Target, a transcriptional regulator: MATLGELERAVMDAVWDAPAPLSAYDVQEQLEAGGRSLAATTLLTVLSRLEKKGFVASDRSVRPYRYTAVAARADHVAELMHEVLGESRDRSAVLARFVGSVSEEDAAVLRELLRSAGSGG

Starting minibinder: GIDEKDKFNFLEDLMPDDPSAIETAALEEQGVSFDDLDDLDDAEFDAKIQEVMIKIYKKKKAAAQ

Folding the sequences together gives this model.
Amino acid sequence: MATLGELERAVMDAVWDAPAPLSAYDVQEQLEAGGRSLAATTLLTVLSRLEKKGFVASDRSVRPYRYTAVAARADHVAELMHEVLGESRDRSAVLARFVGSVSEEDAAVLRELLRSAGSGG
Amino acid sequence: GIDEKDKFNFLEDLMPDDPSAIETAALEEQGVSFDDLDDLDDAEFDAKIQEVMIKIYKKKKAAAQ
Repeated sequence: MATLGELERAVMDAVWDAPAPLSAYDVQEQLEAGGRSLAATTLLTVLSRLEKKGFVASDRSVRPYRYTAVAARADHVAELMHEVLGESRDRSAVLARFVGSVSEEDAAVLRELLRSAGSGG
Repeated sequence: GIDEKDKFNFLEDLMPDDPSAIETAALEEQGVSFDDLDDLDDAEFDAKIQEVMIKIYKKKKAAAQ
């Protein structure tokens, strides 16, 4: 999976947080609300790169164009975790450290998900 | 406002169909990959993209003549 630069991640956050497809203008407004002011050409460039990298899809049948994330934020994060684990020489040690450091709340969620996956299948 | 939305509609028509053209121009003009631009703040990034887009426009205009 291609990596995201800092600005690319900020744009993806805007797209993932939106309840509906966004225009580049909508992305600009979202970033301005977060204290980042960027030119229209910059945002169109970043969105085009994100589309080429496979992170967004555009609907160019309407003007301004509409953008959606190809995968949900959770799916993207899960893929990054898989890639990091796949690069690790000792996956069991990495997983042990991760599980040992999660909060009690996260541990409870993990136990329930593992239990449900075994029985709900 | 309305002027900003009109700007996006106009610029969408001017943007290269292939974003690789923007990356190529950035490398040729500035000697940098887009991946190297992550160290720039937003104003510097805007300025670099604006420079690249002007060069792309000038190349398109020269080729059309």

The site centres on the target helix running from A40 to K53, flanked by target Y25, E8 and loops bearing R36, R60 and R63. All structures and binding outcomes here are computed, not measured. Substitutions are always in the binder, and each design is built from and compared with the incumbent, the best design so far.

## Design 1

Problem: What is the expected affinity change for E23→S, D35→N and D46→N?

Solution: A large decrease. In the incumbent, binder E23 and D35 form salt bridges with target R49, while binder D46 hydrogen-bonds to target T42 and the A39 backbone. Removing these charges together may cost too much attraction, but the variant cannot be placed reliably. The starting design stays.

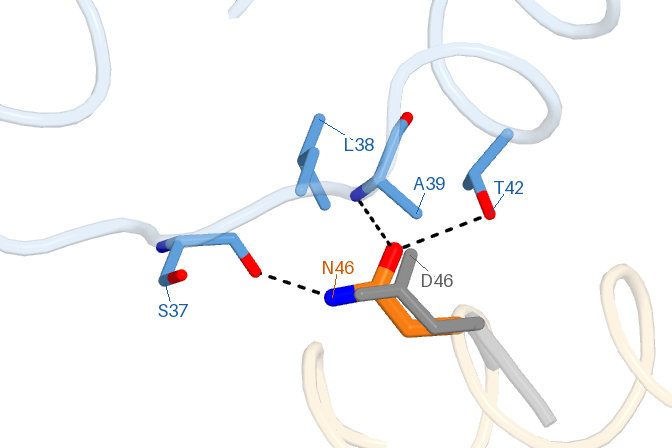
D46→N, with the old side chain gray, the new one orange, and target S37, L38, A39 and T42 blue. These views use one predicted model apiece and draw its polar contacts as dashes; the description keeps to bonds found in a majority of the models.

## Design 2

Problem: Would N9→E with D46→N hurt the binder's predicted grip?

Solution: No, binding should hold steady. Binder N46 keeps the aspartate's hydrogen bonds and adds one to the target S37 backbone, suggesting that the charge is dispensable. Binder position 9, previously at the fringe, gains a backbone hydrogen bond to target R63 and rests against P64. Neither substitution is kept.

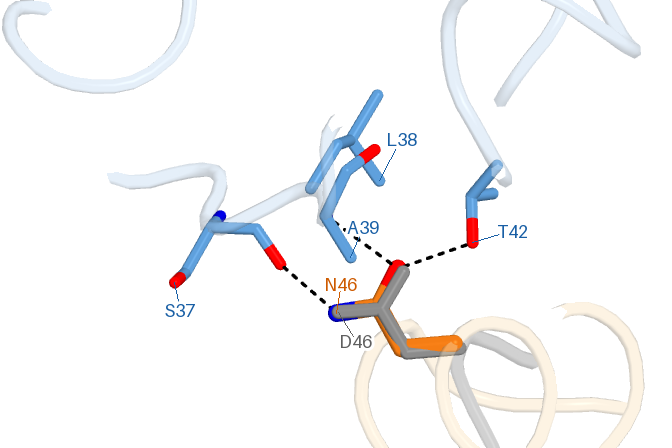
D46→N beside target S37, L38, A39 and T42.

## Design 3

Problem: Where does the F8→V, E12→M and I49→Y variant land relative to the incumbent?

Solution: Far below it in predicted binding, so it is dropped. Binder F8 normally nestles among target A24, Y25, Q28, A40 and L44. Binder E12 hydrogen-bonds to the target Y65 backbone, and binder I49 covers target T41 and T45. With no dependable model of the variant, the blame cannot be divided.

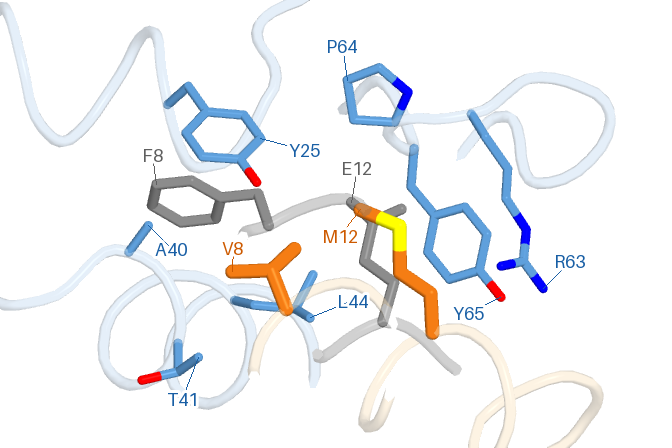
F8→V and E12→M near target Y25, A40, L44, R63 and Y65.

## Design 4

Problem: Suppose D18→Y, S20→Y and D38→I were present. Would this become a poorer binder?

Solution: Yes, it is predicted to be poorer, and the incumbent stands. Binder D18, in a loop, has no lasting contact, while binder S20 and D38 only graze target K52 and G5, respectively. The new arrangement is uncertain, and these sparse contacts do not explain the loss.

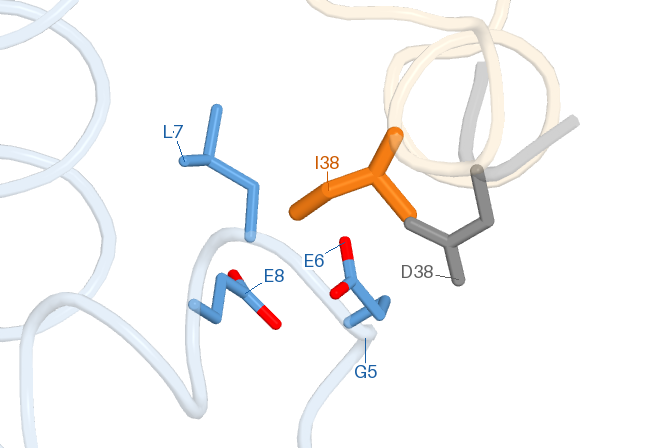
D38→I beside target G5, E6, L7 and E8.

## Design 5

Problem: Does P19→D with D42→E hurt binding?

Solution: Yes, modelled binding weakens, and both are discarded. Binder P19 lies against target S48, and binder D42 pairs with target R36. Losing proline may loosen its loop, or the longer glutamate may fit less well, but the new contacts are unresolved.

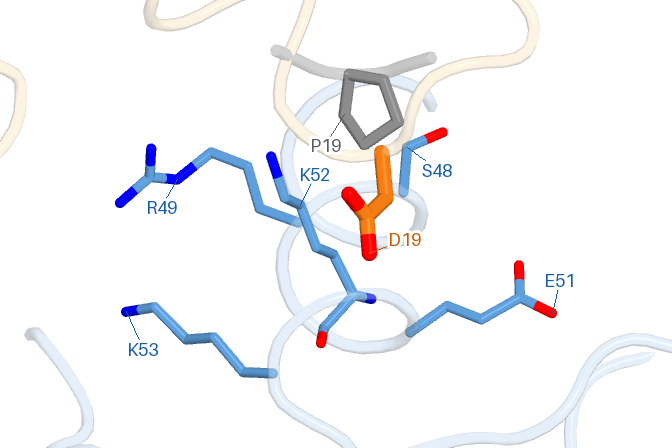
P19→D, overlaid on the incumbent's pose, near target S48, R49 and K52.

## Design 6

Problem: What is the effect of F8→Q, E12→V and D13→H on binding?

Solution: Unfavourable: predicted binding suffers. The binder shifts, and all these helix 1 positions disengage, giving up the packing around target Y25 and L44, the hydrogen bond to Y65 and the salt bridge with R63. That loss plausibly explains the decline. The incumbent remains.

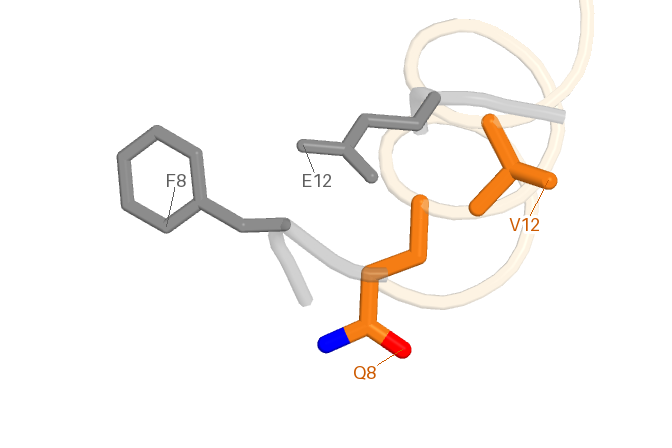
F8→Q and E12→V, with the old binder overlaid on the new pose and no target residue close enough to draw.

## Design 7

Problem: What is the expected affinity change for F8→S with S20→Y?

Solution: None to speak of. Binder S8 trades the ring's broad packing for a backbone hydrogen bond to target Y25. On helix 2, binder Y20 lies against target S48 and K52, where serine hardly reached. A gain there may offset a loss at position 8. Neither is retained.

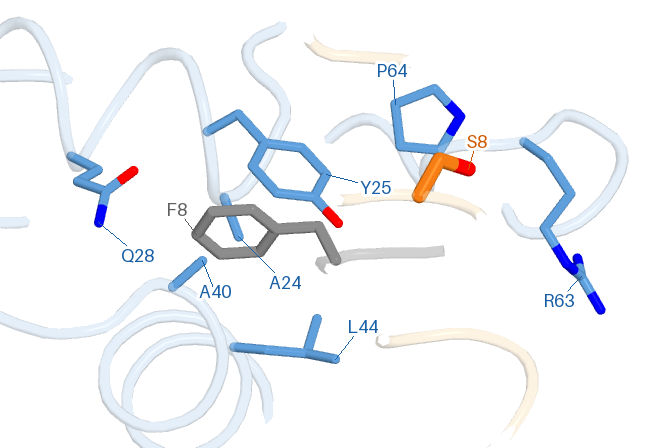
F8→S among target A24, Y25, Q28, A40 and L44.

## Design 8

Problem: Would L11→N, D38→E and D46→E hurt the binder's grip?

Solution: Yes, they are predicted to weaken it greatly, and are dropped. Binder L11 offers target A40 and T41 a nonpolar surface that asparagine would supply poorly. A longer side chain at binder position 46 might also misalign the hydrogen bonds to target A39 and T42. No trustworthy structure confirms either idea.

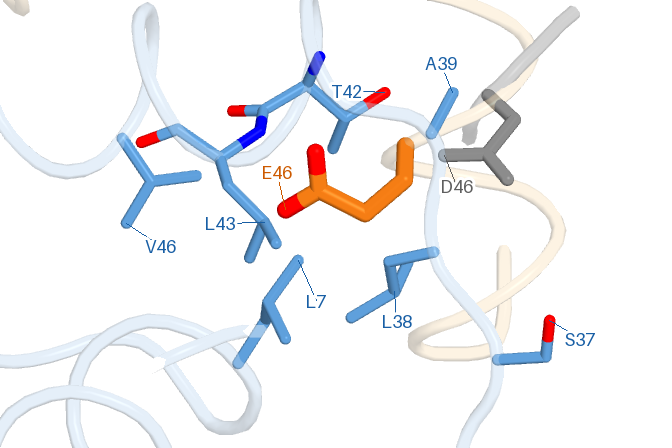
D46→E, overlaid on the incumbent's pose, near target L38, A39 and T42.

## Design 9

Problem: Where does the F8→I, P19→K and D46→Y variant land relative to the incumbent?

Solution: On par in predicted binding. The binder settles differently: its Y46 leaves the target loop around A39 for L7, T45 and V46, hydrogen-bonding to target E8 and R49. Binder I8 still meets target Y25, A40 and L44, while binder K19 only brushes the surface. Gains seem to balance losses, and the incumbent stays.

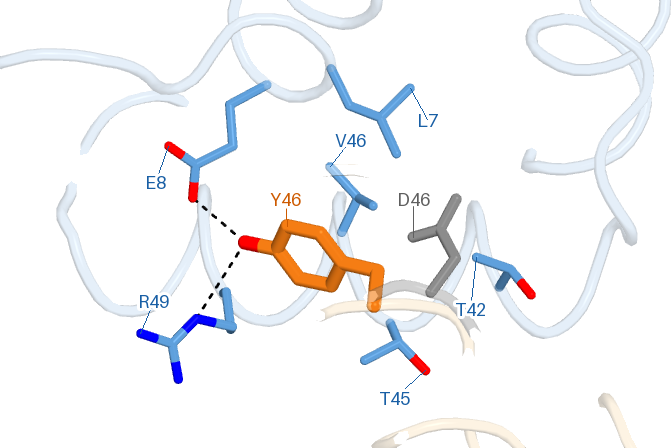
D46→Y, with the old binder overlaid on the new pose, near target L7, E8, V46 and R49.

## Design 10

Problem: Suppose L27→E and D38→E were present. Would this become a poorer binder?

Solution: No, a far better one by prediction, and it becomes the incumbent. On helix 3, binder D38 only skims target G5, whereas the longer E38 forms a salt bridge with target R49 and touches target E8, despite their like charges. Elsewhere, binder E12 and D17 gain salt bridges with target R63 and R60. Binder position 27 makes no lasting contact before or after, so E38 is the likelier cause, though it is not tested alone.

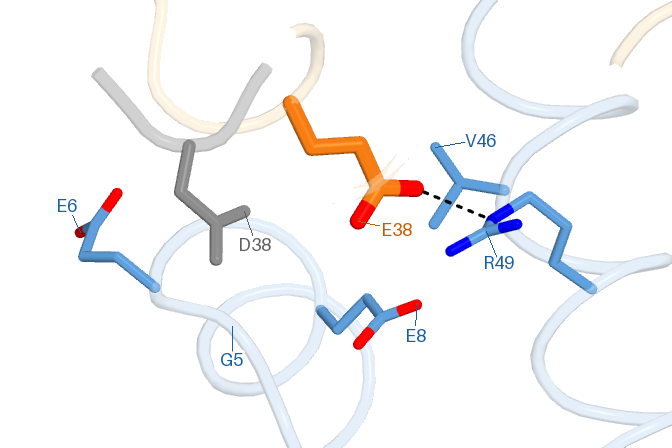
D38→E near target G5, E8, V46 and R49.

## Design 11

Problem: Does F8→V with E23→Q hurt binding?

Solution: Yes, computed binding falls, so neither is kept. The smaller binder V8 touches target Y25 and P64 but misses A40 and L44. Neutral binder Q23 gives up salt bridges with target R49 and K52. Either loss could contribute.

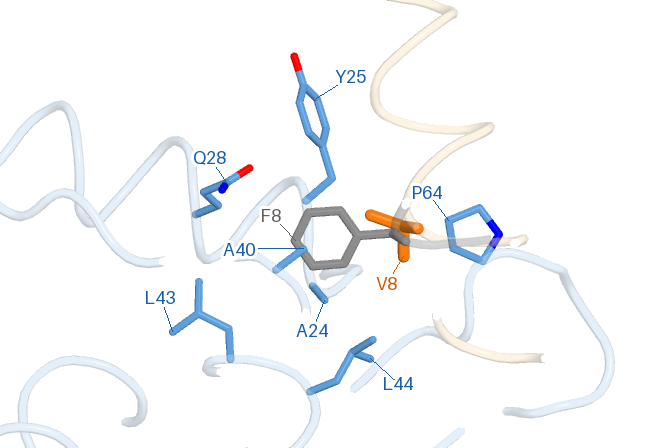
F8→V among target Y25, A40, L44 and P64.

## Design 12

Problem: What is the effect of F8→Y with F34→M on binding?

Solution: Neutral: predicted binding is about the same. Binder Y8 preserves most of the ring's packing and hydrogen-bonds to target Q28, so the pocket apparently accepts a hydroxyl. Binder M34 keeps contact with target R49 but loses T45. The incumbent is unchanged.

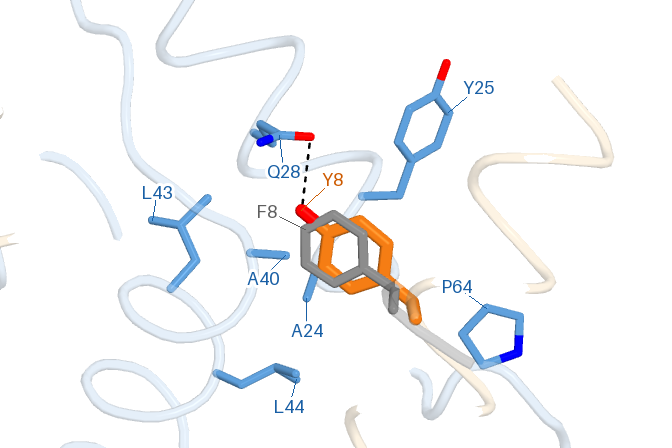
F8→Y among target A24, Y25, Q28, A40 and L44.

## Design 13

Problem: What is the expected affinity change for P16→A, E23→S and D46→N?

Solution: An increase, making this the incumbent. Binder A16 edges toward target R60 and Y65, and binder N46 keeps the hydrogen bonds to target A39 and T42. Binder S23 forfeits the salt bridges with target R49 and K52, which are evidently dispensable here. Meanwhile binder F8 gains target T41 and P64, and binder P19 gains a backbone hydrogen bond to target S48. Replacing proline may let this region settle, but no substitution can be credited alone.

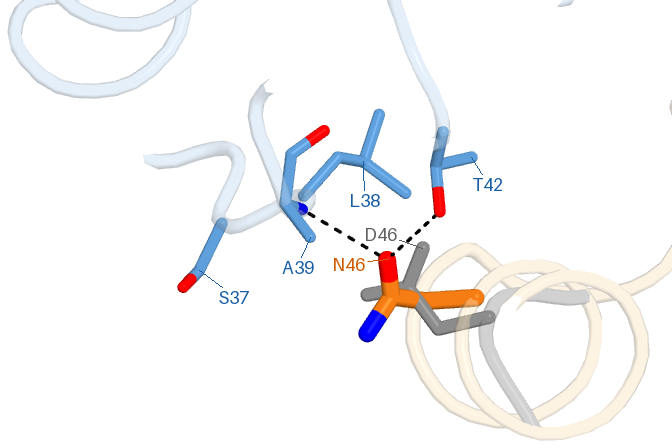
D46→N next to target S37, L38, A39 and T42.

## Design 14

Problem: Would N9→D, E38→D and N46→D hurt the binder's grip?

Solution: Yes, they would sharply weaken predicted binding, and are rejected. Binder D9 adds a salt bridge with target R63, and binder D46 retains its hydrogen bonds. However, binder D38 retreats from target E8 to G5, and binder M15 and S20 lose target T45 and K52, respectively. Length at position 38 may matter, though the contacts only partly explain so large a drop.

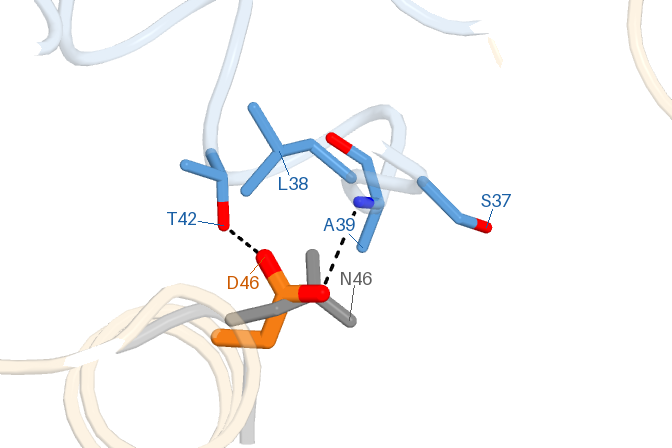
N46→D beside target S37, L38, A39 and T42.

## Design 15

Problem: Where does the L11→F, E12→L and D42→R variant land relative to the incumbent?

Solution: Far below it in computed binding, so it is set aside. Leucine cannot reproduce binder E12's salt bridge with target R63 or its hydrogen bond to Y65. Binder R42 would face target R36 with a like charge, and binder F11 might crowd target T41. These are inferences, since the variant's placement is uncertain.

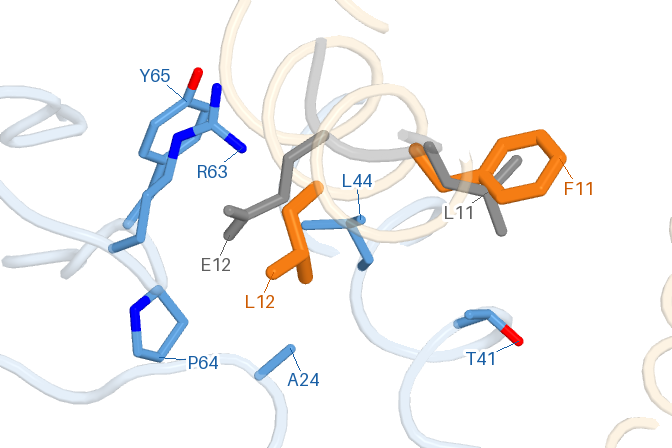
E12→L and L11→F, overlaid on the incumbent's pose, near target T41, L44, R63 and Y65.

## Design 16

Problem: Suppose N9→Y and D18→G were present. Would this become a poorer binder?

Solution: Yes, it is predicted to be much poorer, and the incumbent holds. Binder N9 makes a backbone hydrogen bond to target R63, where tyrosine may be too bulky. Binder D18 has no stable contact, but glycine could slacken its loop. No reliable model distinguishes these possibilities.

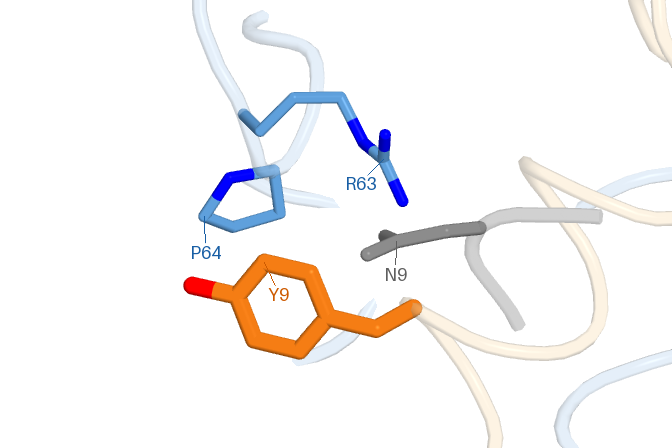
N9→Y beside target R63 and P64.

## What the target wants

The best overall is design 13, which carries P16→A, E23→S, L27→E, D38→E and D46→N and is predicted to bind far better than the start.

Final sequence: GIDEKDKFNFLEDLMADDPSAISTAAEEEQGVSFDDLEDLDDAEFNAKIQEVMIKIYKKKKAAAQ

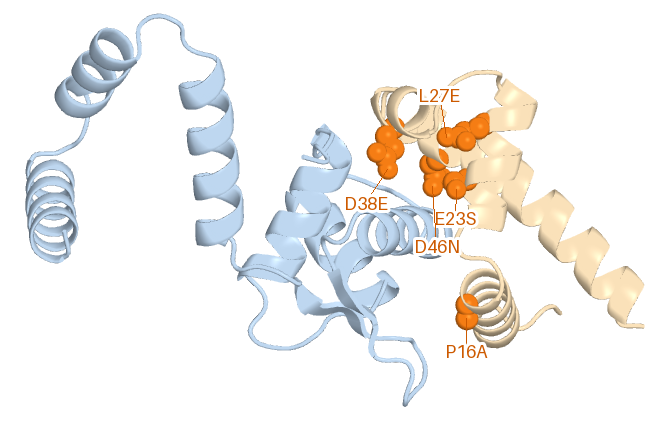
The final complex, with the target pale blue, the binder pale orange and side chains that differ from the start as orange spheres.

On binder helix 1, the predictions favor an aromatic residue at position 8 against target Y25, A40 and L44, although isoleucine and serine pass alongside other substitutions. Nonpolar binder L11 and M15 cover the central target helix, and acidic binder E12 and D13 pair with target R63.

Further along, they favor hydrophobic binder I22, F34, F45 and I49 over target T42, T45 and V46, and acids at binder positions 35 and 42 facing target R49 and R36. Glutamate appears preferable to aspartate at binder position 38, even though its salt bridge is absent from the final model. At binder position 46, either asparagine or aspartate supplies the hydrogen bonds to target A39 and T42.

The predictions disfavor combinations that make binder E12 nonpolar, neutralise several acids including binder D35, put a positive charge opposite target R36, or replace D18 in the binder's loop. Each warning rests on substitutions made together, so the individual causes remain uncertain.